# Fitting a nanobody to an anti-sigma factor antagonist

The surface this nanobody covers is a patch of helices and loops, largely hydrophobic with scattered polar and charged groups, on an anti-sigma factor antagonist from Acidobacteriota. All structures and binding effects here are computed, and none has been measured.

Target: MKFDVLEKGDVTVIQLSGRITLGSGDVKLRDKLVEELEKGKKKIVLDLGEVSFMDSAGLGELVAAYTSAKRHGAQVKLSNLTKKIDDLLDITRLSSVFETYNSTDEAVKSFKG

Starting nanobody: QVQLVESGGGLVQAGGSLRLSCAASGFTESIFQMAWYRQAPGKEREWVAAIVTSGGLPRYADSVKGRFTISRDNAKNTVYLQMNSLKPEDTAVYYCNVIVLIGDAGFANYWGQGTQVTVSA

Computed backbone of the complex, before any changes:
């Protein structure tokens, strides 16, 4: 799992690349997110557009990331979901937990209100 | 062989309490989420509560917040629904739901046979 961090105004975009899964030696999404939260970031977009694989452990990491962000008083939004991932969030009733957007730009703009 | 067995339904007066249980067995994949749905006569099945097996994260429909509590016993693959302050509109067949994740963002959805809850005025 690779992470690229971009700043767009006061919004922090974390672009995820590769496989979201239980991988030996890989940096966990939650750990990367907590690193940014401890820097005081409060408006987070997780861009899933370059995610090639997500399994049970990967979705669990996404849930853990949300829980950590909420504890830090931050908002987390998702962008660039595939149809398959979007359907997964609907069936698990996690779509009400994560605000999702078709593009990162839309997710960033959503913090304006 | 996958089995979901609900229990704990019954007849109770308004204001009363019931505790539903759903025991899951026979799963070869790790269970990601356990949930409760309900269906009143002539109505669509509706979501009631859900809990993610790793780390929790209970969620509730607005109509039951503050009255119902979902919990689970990790050791037994069992989910519970504690239902307090029951109202006649809570009358329904309650269904256990299990989601397992398979491969790349795939999932399988499993349903129990349901248990009747009847709340009399």
């Amino acid at each position: 799992m690779k992470f690229d961090v971009l700043e767009k105004g006061d919004v922090t975009v974390i672009q995820l690349s590769g496989r979201i899964t239980l991988g030996s030696g890989d940096v966990k999404l939650r750990d990367k997110l907590v690193e940014e939260l401890e820097k005081g970031k409060k408006k987070i977009v997780l861009d899933l557009g370059e995610v090639s694989f997500m399994d049970s452990a990967g979705l669990g990491e996404l849930v853990a990331a949300y829980t950590s962000a909420k504890r830090h008083g931050a908002q987390v939004k998702l962008s660039n979901l595939t149809k398959k991932i979007d359907d997964l969030l609907d069936i698990t009733r996690l779509s009400s937990v994560f605000e999702t957007y078709n593009s990162t730009d839309e997710a960033v703009k959503s913090f304006k209100g | 062989q996958v089995q979901l067995v609900e229990s704990g339904g019954g007849l109770v007066q308004a204001g009363g309490s019931l505790r539903l249980s759903c025991a899951a067995s026979g799963f070869t994949e790790s269970i990601f989420q356990m949930a409760w749905y309900r269906q009143a006569p002539g109505k669509e099945r509706e979501w009631v509560a859900a809990i993610v097996t790793s780390g929790g994260l209970p969620r509730y429909a607005d109509s039951v917040k503050g009255r119902f509590t979902i919990s689970r016993d990790n050791a037994k693959n069992t989910v519970y629904l504690q239902m307090n302050s029951l109202k006649p509109e809570d009358t329904a067949v309650y269904y256990c739901n299990v989601i397992v994740l398979i491969g790349d963002a795939g999932f399988a959805n499993y349903w129990g046979q349901g248990t009747q809850v009847t709340v009399s005025a």

Numbering runs sequentially along each chain, without an antibody scheme. Mutated residues belong to the nanobody, and the residues they touch belong to the target. Each variant is built on and compared with the best design so far, and its mutations carry forward only where stated.

## 1. Ile99→Val

Problem: Ile99 in CDR3 packs against Ile91 and Thr92. What does the smaller valine do?

Solution: Predicted affinity is about the same, so the starting design stays. Valine touches only Thr92, while contacts elsewhere are both gained and lost. The missing carbon seems to matter little.

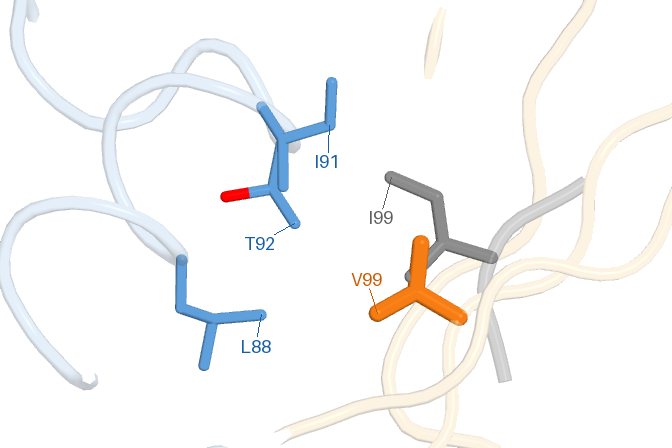
Ile99→Val beside Ile91 and Thr92, with the old side chain gray, the new one orange and target residues blue. Each close-up shows one of several predicted models, with close polar atoms joined by dashes; the description keeps to bonds found in a majority of the models.

## 2. Leu101→Tyr and Phe107→Ser

Problem: In CDR3, Leu101 touches Ser56, Leu59 and Leu88, and Phe107 rests on Leu88 and Ile91. What if one grows and the other shrinks?

Solution: The pair is predicted to improve binding, and both mutations are kept. Tyr101 spreads across Met54, Asp55, Leu59, Lys84, Ile85 and Leu88, and its backbone hydrogen-bonds to Ser56. Ser107 only grazes the target. The tyrosine's broader coverage may explain the gain, though this variant cannot separate the effects.

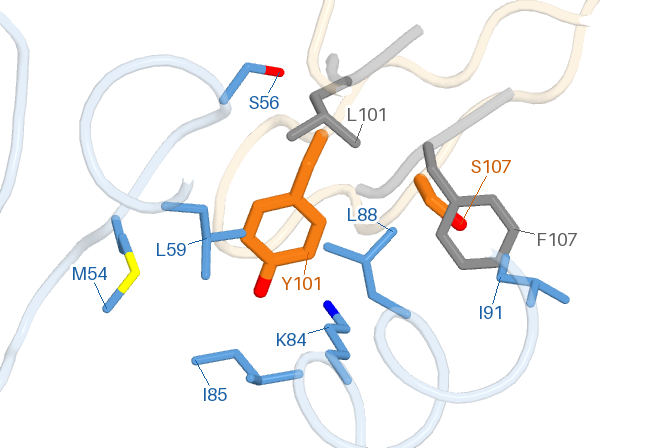
Leu101→Tyr and Phe107→Ser near Met54, Ser56, Lys84, Leu88 and Ile91.

## 3. Phe32→Tyr and Leu57→Phe

Problem: Phe32 in CDR1 lies against Ser56, Leu59, Gly60, Val63, Leu88, Thr92 and Leu94, while Leu57 in CDR2 touches Val63. How do an added hydroxyl and a new ring fare?

Solution: Predicted affinity is higher, and both carry forward. Tyr32 hydrogen-bonds to the Met54 backbone and packs on Asp55, Ser56, Leu59 and Leu88. Phe57 reaches beyond Val63 to Tyr66, Leu94 and Val97. The polar anchor and the wider hydrophobic cover could both contribute.

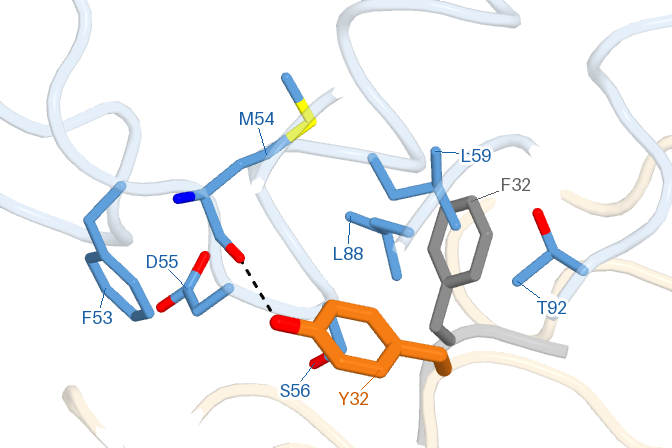
Phe32→Tyr among Met54, Asp55, Ser56, Leu59 and Leu88.

## 4. Tyr32→Trp

Problem: Tyr32 combines ring packing around Leu59 and Leu88 with its bond to Met54. Can tryptophan do the same job?

Solution: The swap is predicted to impair binding sharply. Trp32 packs on the same neighbors but loses the hydrogen bond, suggesting that aromatic bulk cannot replace a well-placed hydroxyl.

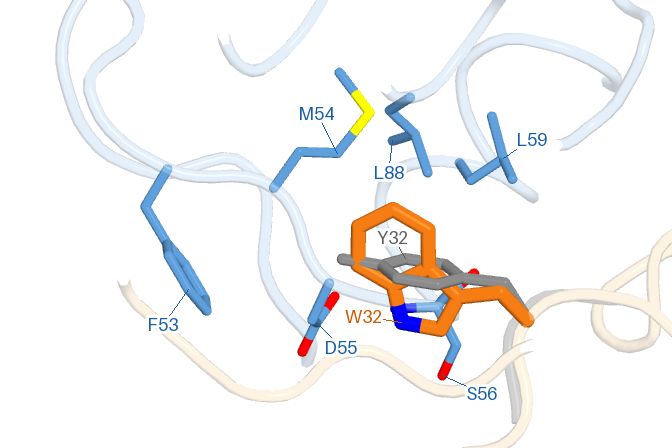
Tyr32→Trp near Met54, Asp55, Leu59 and Leu88.

## 5. Ser107→Phe

Problem: Ser107 hardly reaches Leu88 and Ile91. What happens when the original phenylalanine returns?

Solution: This is predicted to improve binding, making it the best design so far. Phe107 covers Lys84, Asp87, Leu88 and Ile91, and the nanobody's Tyr101 gains a hydrogen bond to Lys84. The ring probably shields helix surface that serine leaves exposed, so variant 2 may have advanced despite its serine.

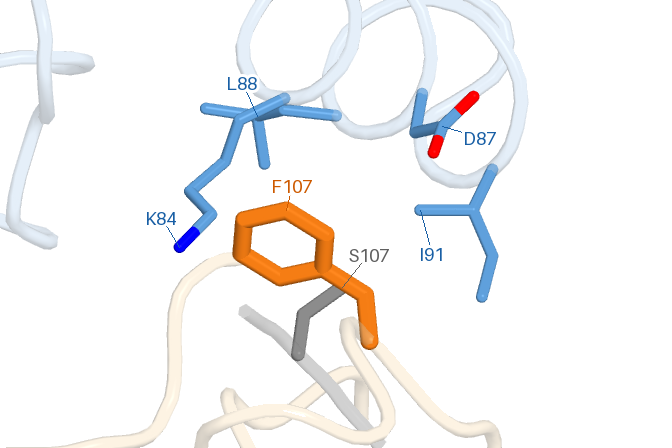
Ser107→Phe against Lys84, Asp87, Leu88 and Ile91.

## 6. Phe57→Trp and Ile99→Leu

Problem: Phe57 covers Val63, Tyr66, Leu94 and Val97, and Ile99 meets Ile91 and Thr92. What comes of a larger ring and a differently branched chain?

Solution: Predicted affinity is far lower, with no reliable binding arrangement. Both substitutes are hydrophobic, so shape may be the trouble, but neither can be singled out.

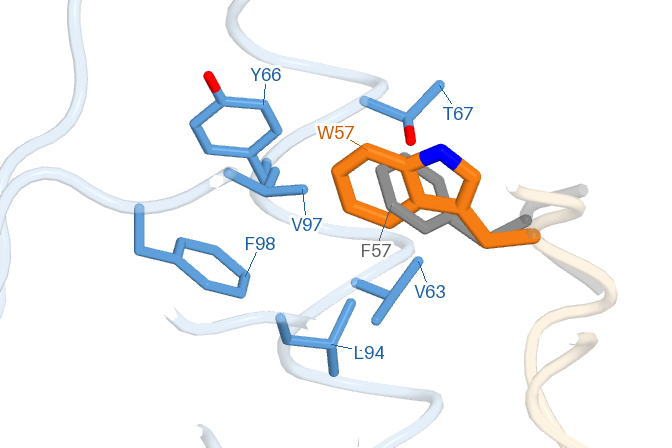
Phe57→Trp near Val63, Tyr66, Leu94 and Val97.

## 7. Val52→Ile and Arg59→Asn

Problem: In CDR2, Val52 touches Leu59 and Val63, while Arg59 packs on Leu94 and hydrogen-bonds to the backbone of Thr92 and Arg93. What if the first lengthens and the second shortens?

Solution: Together they are predicted to impair binding severely, leaving the nanobody's placement uncertain. Asparagine may be too short to reach that backbone, or isoleucine may crowd the helix.

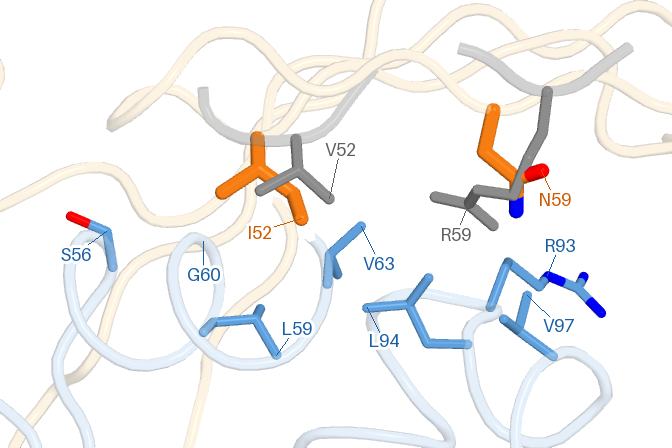
Val52→Ile and Arg59→Asn near the target's Leu59, Val63, Arg93 and Leu94.

## 8. Glu29→Phe and Tyr101→Asp

Problem: The backbone of Glu29 in CDR1 bonds to Ser56. Tyr101 now packs on Phe53 and Lys84 and hydrogen-bonds to the lysine. Can a ring and an acid trade places?

Solution: Predicted affinity is much lower, and no dependable complex emerges. Aspartate could in principle pair with Lys84, but it gives up the ring's reach and packing. Phe29 may also contribute.

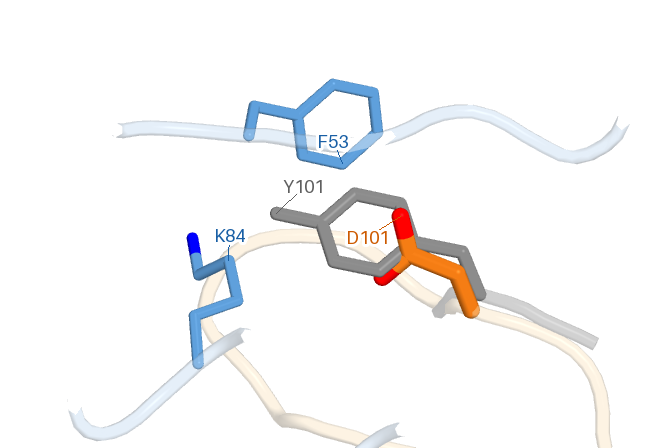
Tyr101→Asp overlaid on the earlier design's pose, beside Phe53 and Lys84.

## 9. Tyr101→Leu and Phe107→Tyr

Problem: Tyr101 engages Phe53 and Lys84, while Phe107 covers Lys84, Asp87, Leu88 and Ile91. How does the original leucine fare alongside a tyrosine at 107?

Solution: The combination is predicted to impair binding greatly. Leu101 touches only Ser56, and Tyr107 only Ile91. Losing their shared hold on Lys84 is a plausible cause, whichever mutation matters more.

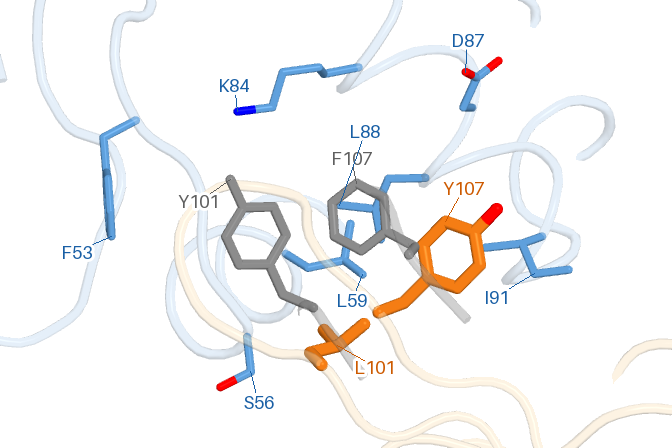
Tyr101→Leu and Phe107→Tyr near Phe53, Ser56, Lys84 and Ile91.

## 10. Tyr32→Thr and Phe57→Trp

Problem: Tyr32 bonds to Met54, and Phe57 packs between Val63 and Val97. What follows from a smaller hydroxyl-bearing residue and a bigger ring?

Solution: Predicted affinity is far lower, without a trustworthy pose. Threonine probably cannot carry its hydroxyl as far as Met54. Trp57, also present in variant 6, remains suspect but unisolated.

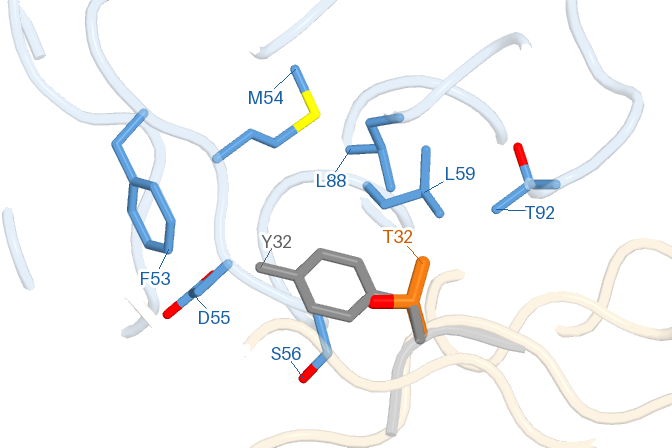
Tyr32→Thr overlaid on the earlier design's pose, near Met54, Leu59 and Leu88.

## 11. Ile99→Tyr

Problem: Ile99 sits against Ile91 and Thr92. Does an aromatic ring suit this spot?

Solution: Tyrosine is predicted to impair binding heavily. It adds contact with Leu88, but the nanobody's Gln33 and Arg59 lose their bonds to the backbone of Thr92 and Arg93, respectively. Its bulk may push these partners apart.

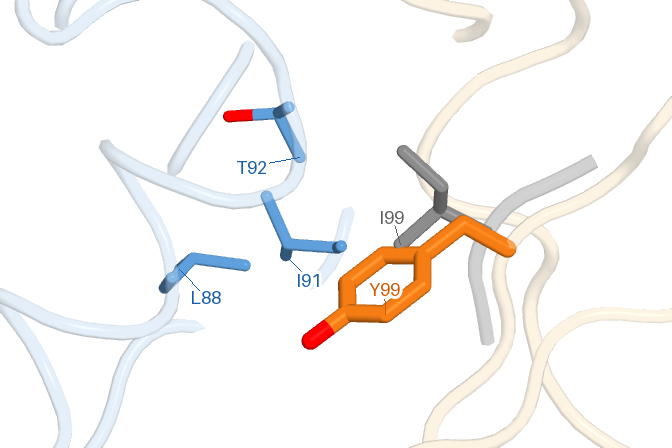
Ile99→Tyr beside Leu88, Ile91 and Thr92.

## 12. Tyr32→Arg

Problem: Tyr32 bonds to Met54 and packs on Asp55, Ser56, Leu59 and Leu88. Can arginine, another long hydrogen-bond donor, substitute?

Solution: Predicted affinity is drastically lower, and the docking becomes uncertain. Despite the nearby Asp55, a flexible, charged side chain probably fits poorly against the leucines.

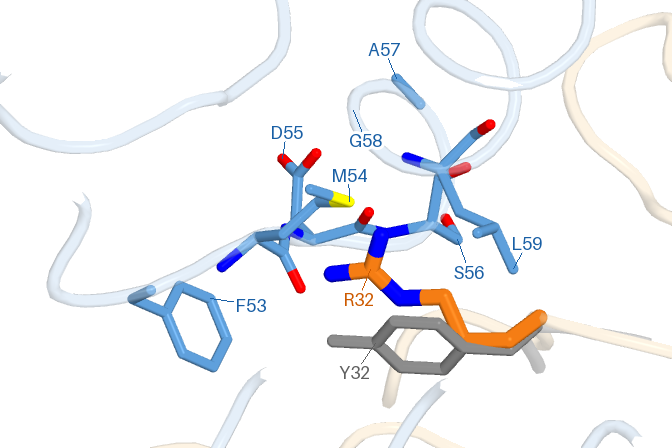
Tyr32→Arg overlaid on the earlier design's pose, near Met54, Asp55 and Leu59.

## 13. Ile99→Leu and Phe107→Met

Problem: Ile99 touches Ile91 and Thr92, and Phe107 spans the helix from Lys84 to Ile91. Are other hydrophobic residues interchangeable with them?

Solution: These mutations are predicted to impair binding substantially. Leu99 loses Thr92, and Met107 loses Lys84. The nanobody's Gln33, Arg59 and Tyr101 each give up hydrogen bonding, hinting that precise packing supports nearby polar contacts.

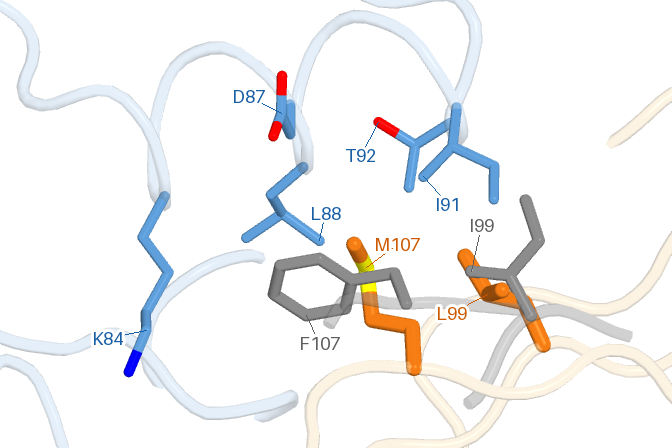
Ile99→Leu and Phe107→Met along Lys84, Leu88, Ile91 and Thr92.

## 14. Ile31→Leu and Arg59→Thr

Problem: Ile31 in CDR1 just brushes Ser56, whereas Arg59 bonds to the backbone of Thr92 and Arg93. What do leucine and threonine change?

Solution: Predicted affinity is much lower. Leu31 stays peripheral, Thr59 scarcely reaches the target, and the nanobody's Gln33 loses its bond to Thr92. Arginine's lost reach is the likelier cause, consistent with variant 7, though neither variant isolates it.

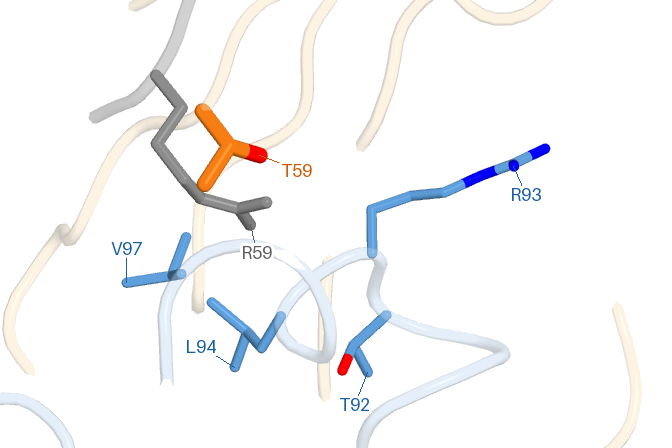
Arg59→Thr near Thr92, Arg93, Leu94 and Val97.

## 15. Tyr32→Phe

Problem: Tyr32 bonds to Met54 while packing around Leu59 and Leu88. What does removing only its hydroxyl do?

Solution: This small change is predicted to impair binding strongly. Phe32 keeps Ser56 and Leu59 but shifts toward Thr92 and Leu94, with no bond to Met54. The hydroxyl appears to anchor the ring, supporting a real contribution from Tyr32 in variant 3.

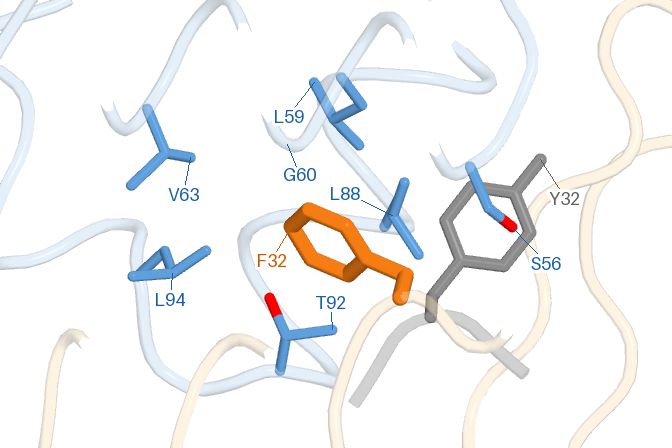
Tyr32→Phe among Ser56, Leu59, Leu88, Thr92 and Leu94.

## 16. Ser54→Thr and Ile99→Phe

Problem: Ser54 in CDR2 skims Ser56, Ala57 and Gly60, and Ile99 packs on Ile91 and Thr92. What happens when both grow?

Solution: Predicted affinity is far lower, despite new contacts. Thr54 bonds to the Ser56 backbone and Phe99 reaches Leu88, but the nanobody's Gln33 loses Thr92 as a bonding partner. The resemblance to variant 11 points tentatively to the ring at 99.

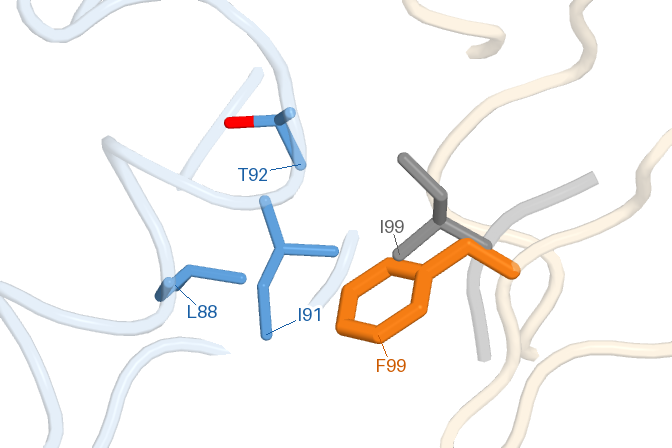
Ile99→Phe beside Leu88, Ile91 and Thr92.

## 17. Tyr32→Arg and Phe57→Gly

Problem: Tyr32 holds Met54, and Phe57 covers Val63, Tyr66, Leu94 and Val97. What if both rings go?

Solution: The pair is predicted to impair binding severely, with no convincing placement. Glycine offers no side chain for packing, but Arg32 alone already carries a large penalty, so glycine's share is unknown.

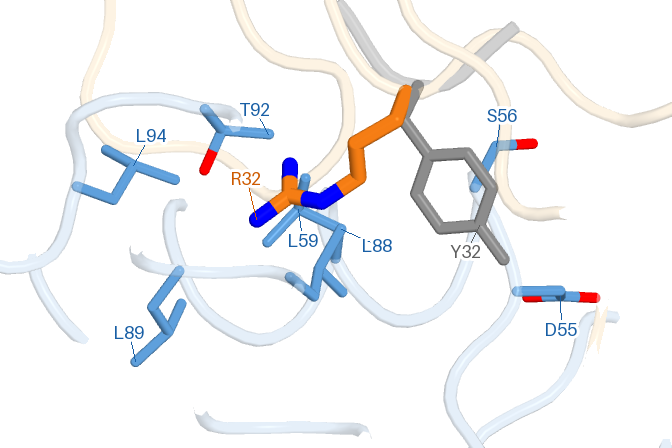
Tyr32→Arg overlaid on the earlier design's pose, near Asp55, Ser56, Leu59 and Leu88.

## What the target wants

Variant 5 is the best design overall. It differs from the start by Phe32→Tyr, Leu57→Phe and Leu101→Tyr, with much higher predicted affinity and a confidently modelled interface.

Final nanobody: QVQLVESGGGLVQAGGSLRLSCAASGFTESIYQMAWYRQAPGKEREWVAAIVTSGGFPRYADSVKGRFTISRDNAKNTVYLQMNSLKPEDTAVYYCNVIVYIGDAGFANYWGQGTQVTVSA

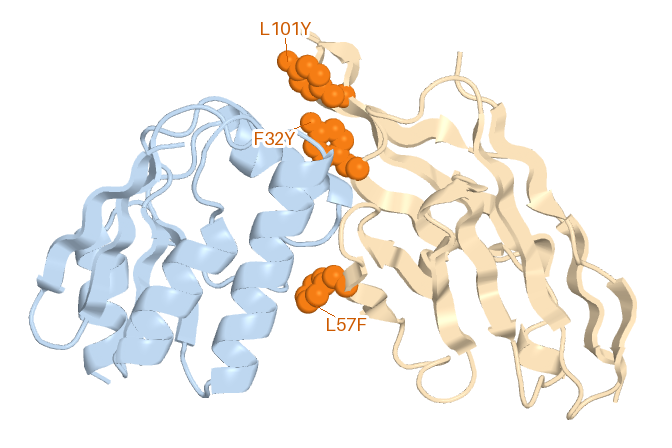
The final complex, with the target pale blue, the nanobody pale orange and side chains that differ from the start as orange spheres.

The predictions favor aromatic packing with well-placed polar anchors. The clearest cases are the nanobody's Tyr32, bonding to the target's Met54 backbone, and Phe107, lying over Leu88 and Ile91. Paired mutations also support Phe57 on the patch around Val63 and Tyr101 against Phe53 and Lys84.

Along the target's Ile91 to Arg93, the predictions favor compact isoleucine or valine at nanobody position 99, with Gln33 and a long Arg59 bonding to the backbone. They argue against replacing Tyr32 or putting a ring at 99 and, less directly, against shortening Arg59 or enlarging Phe57 to tryptophan. Extra contact appears to be a poor trade when it costs those backbone hydrogen bonds.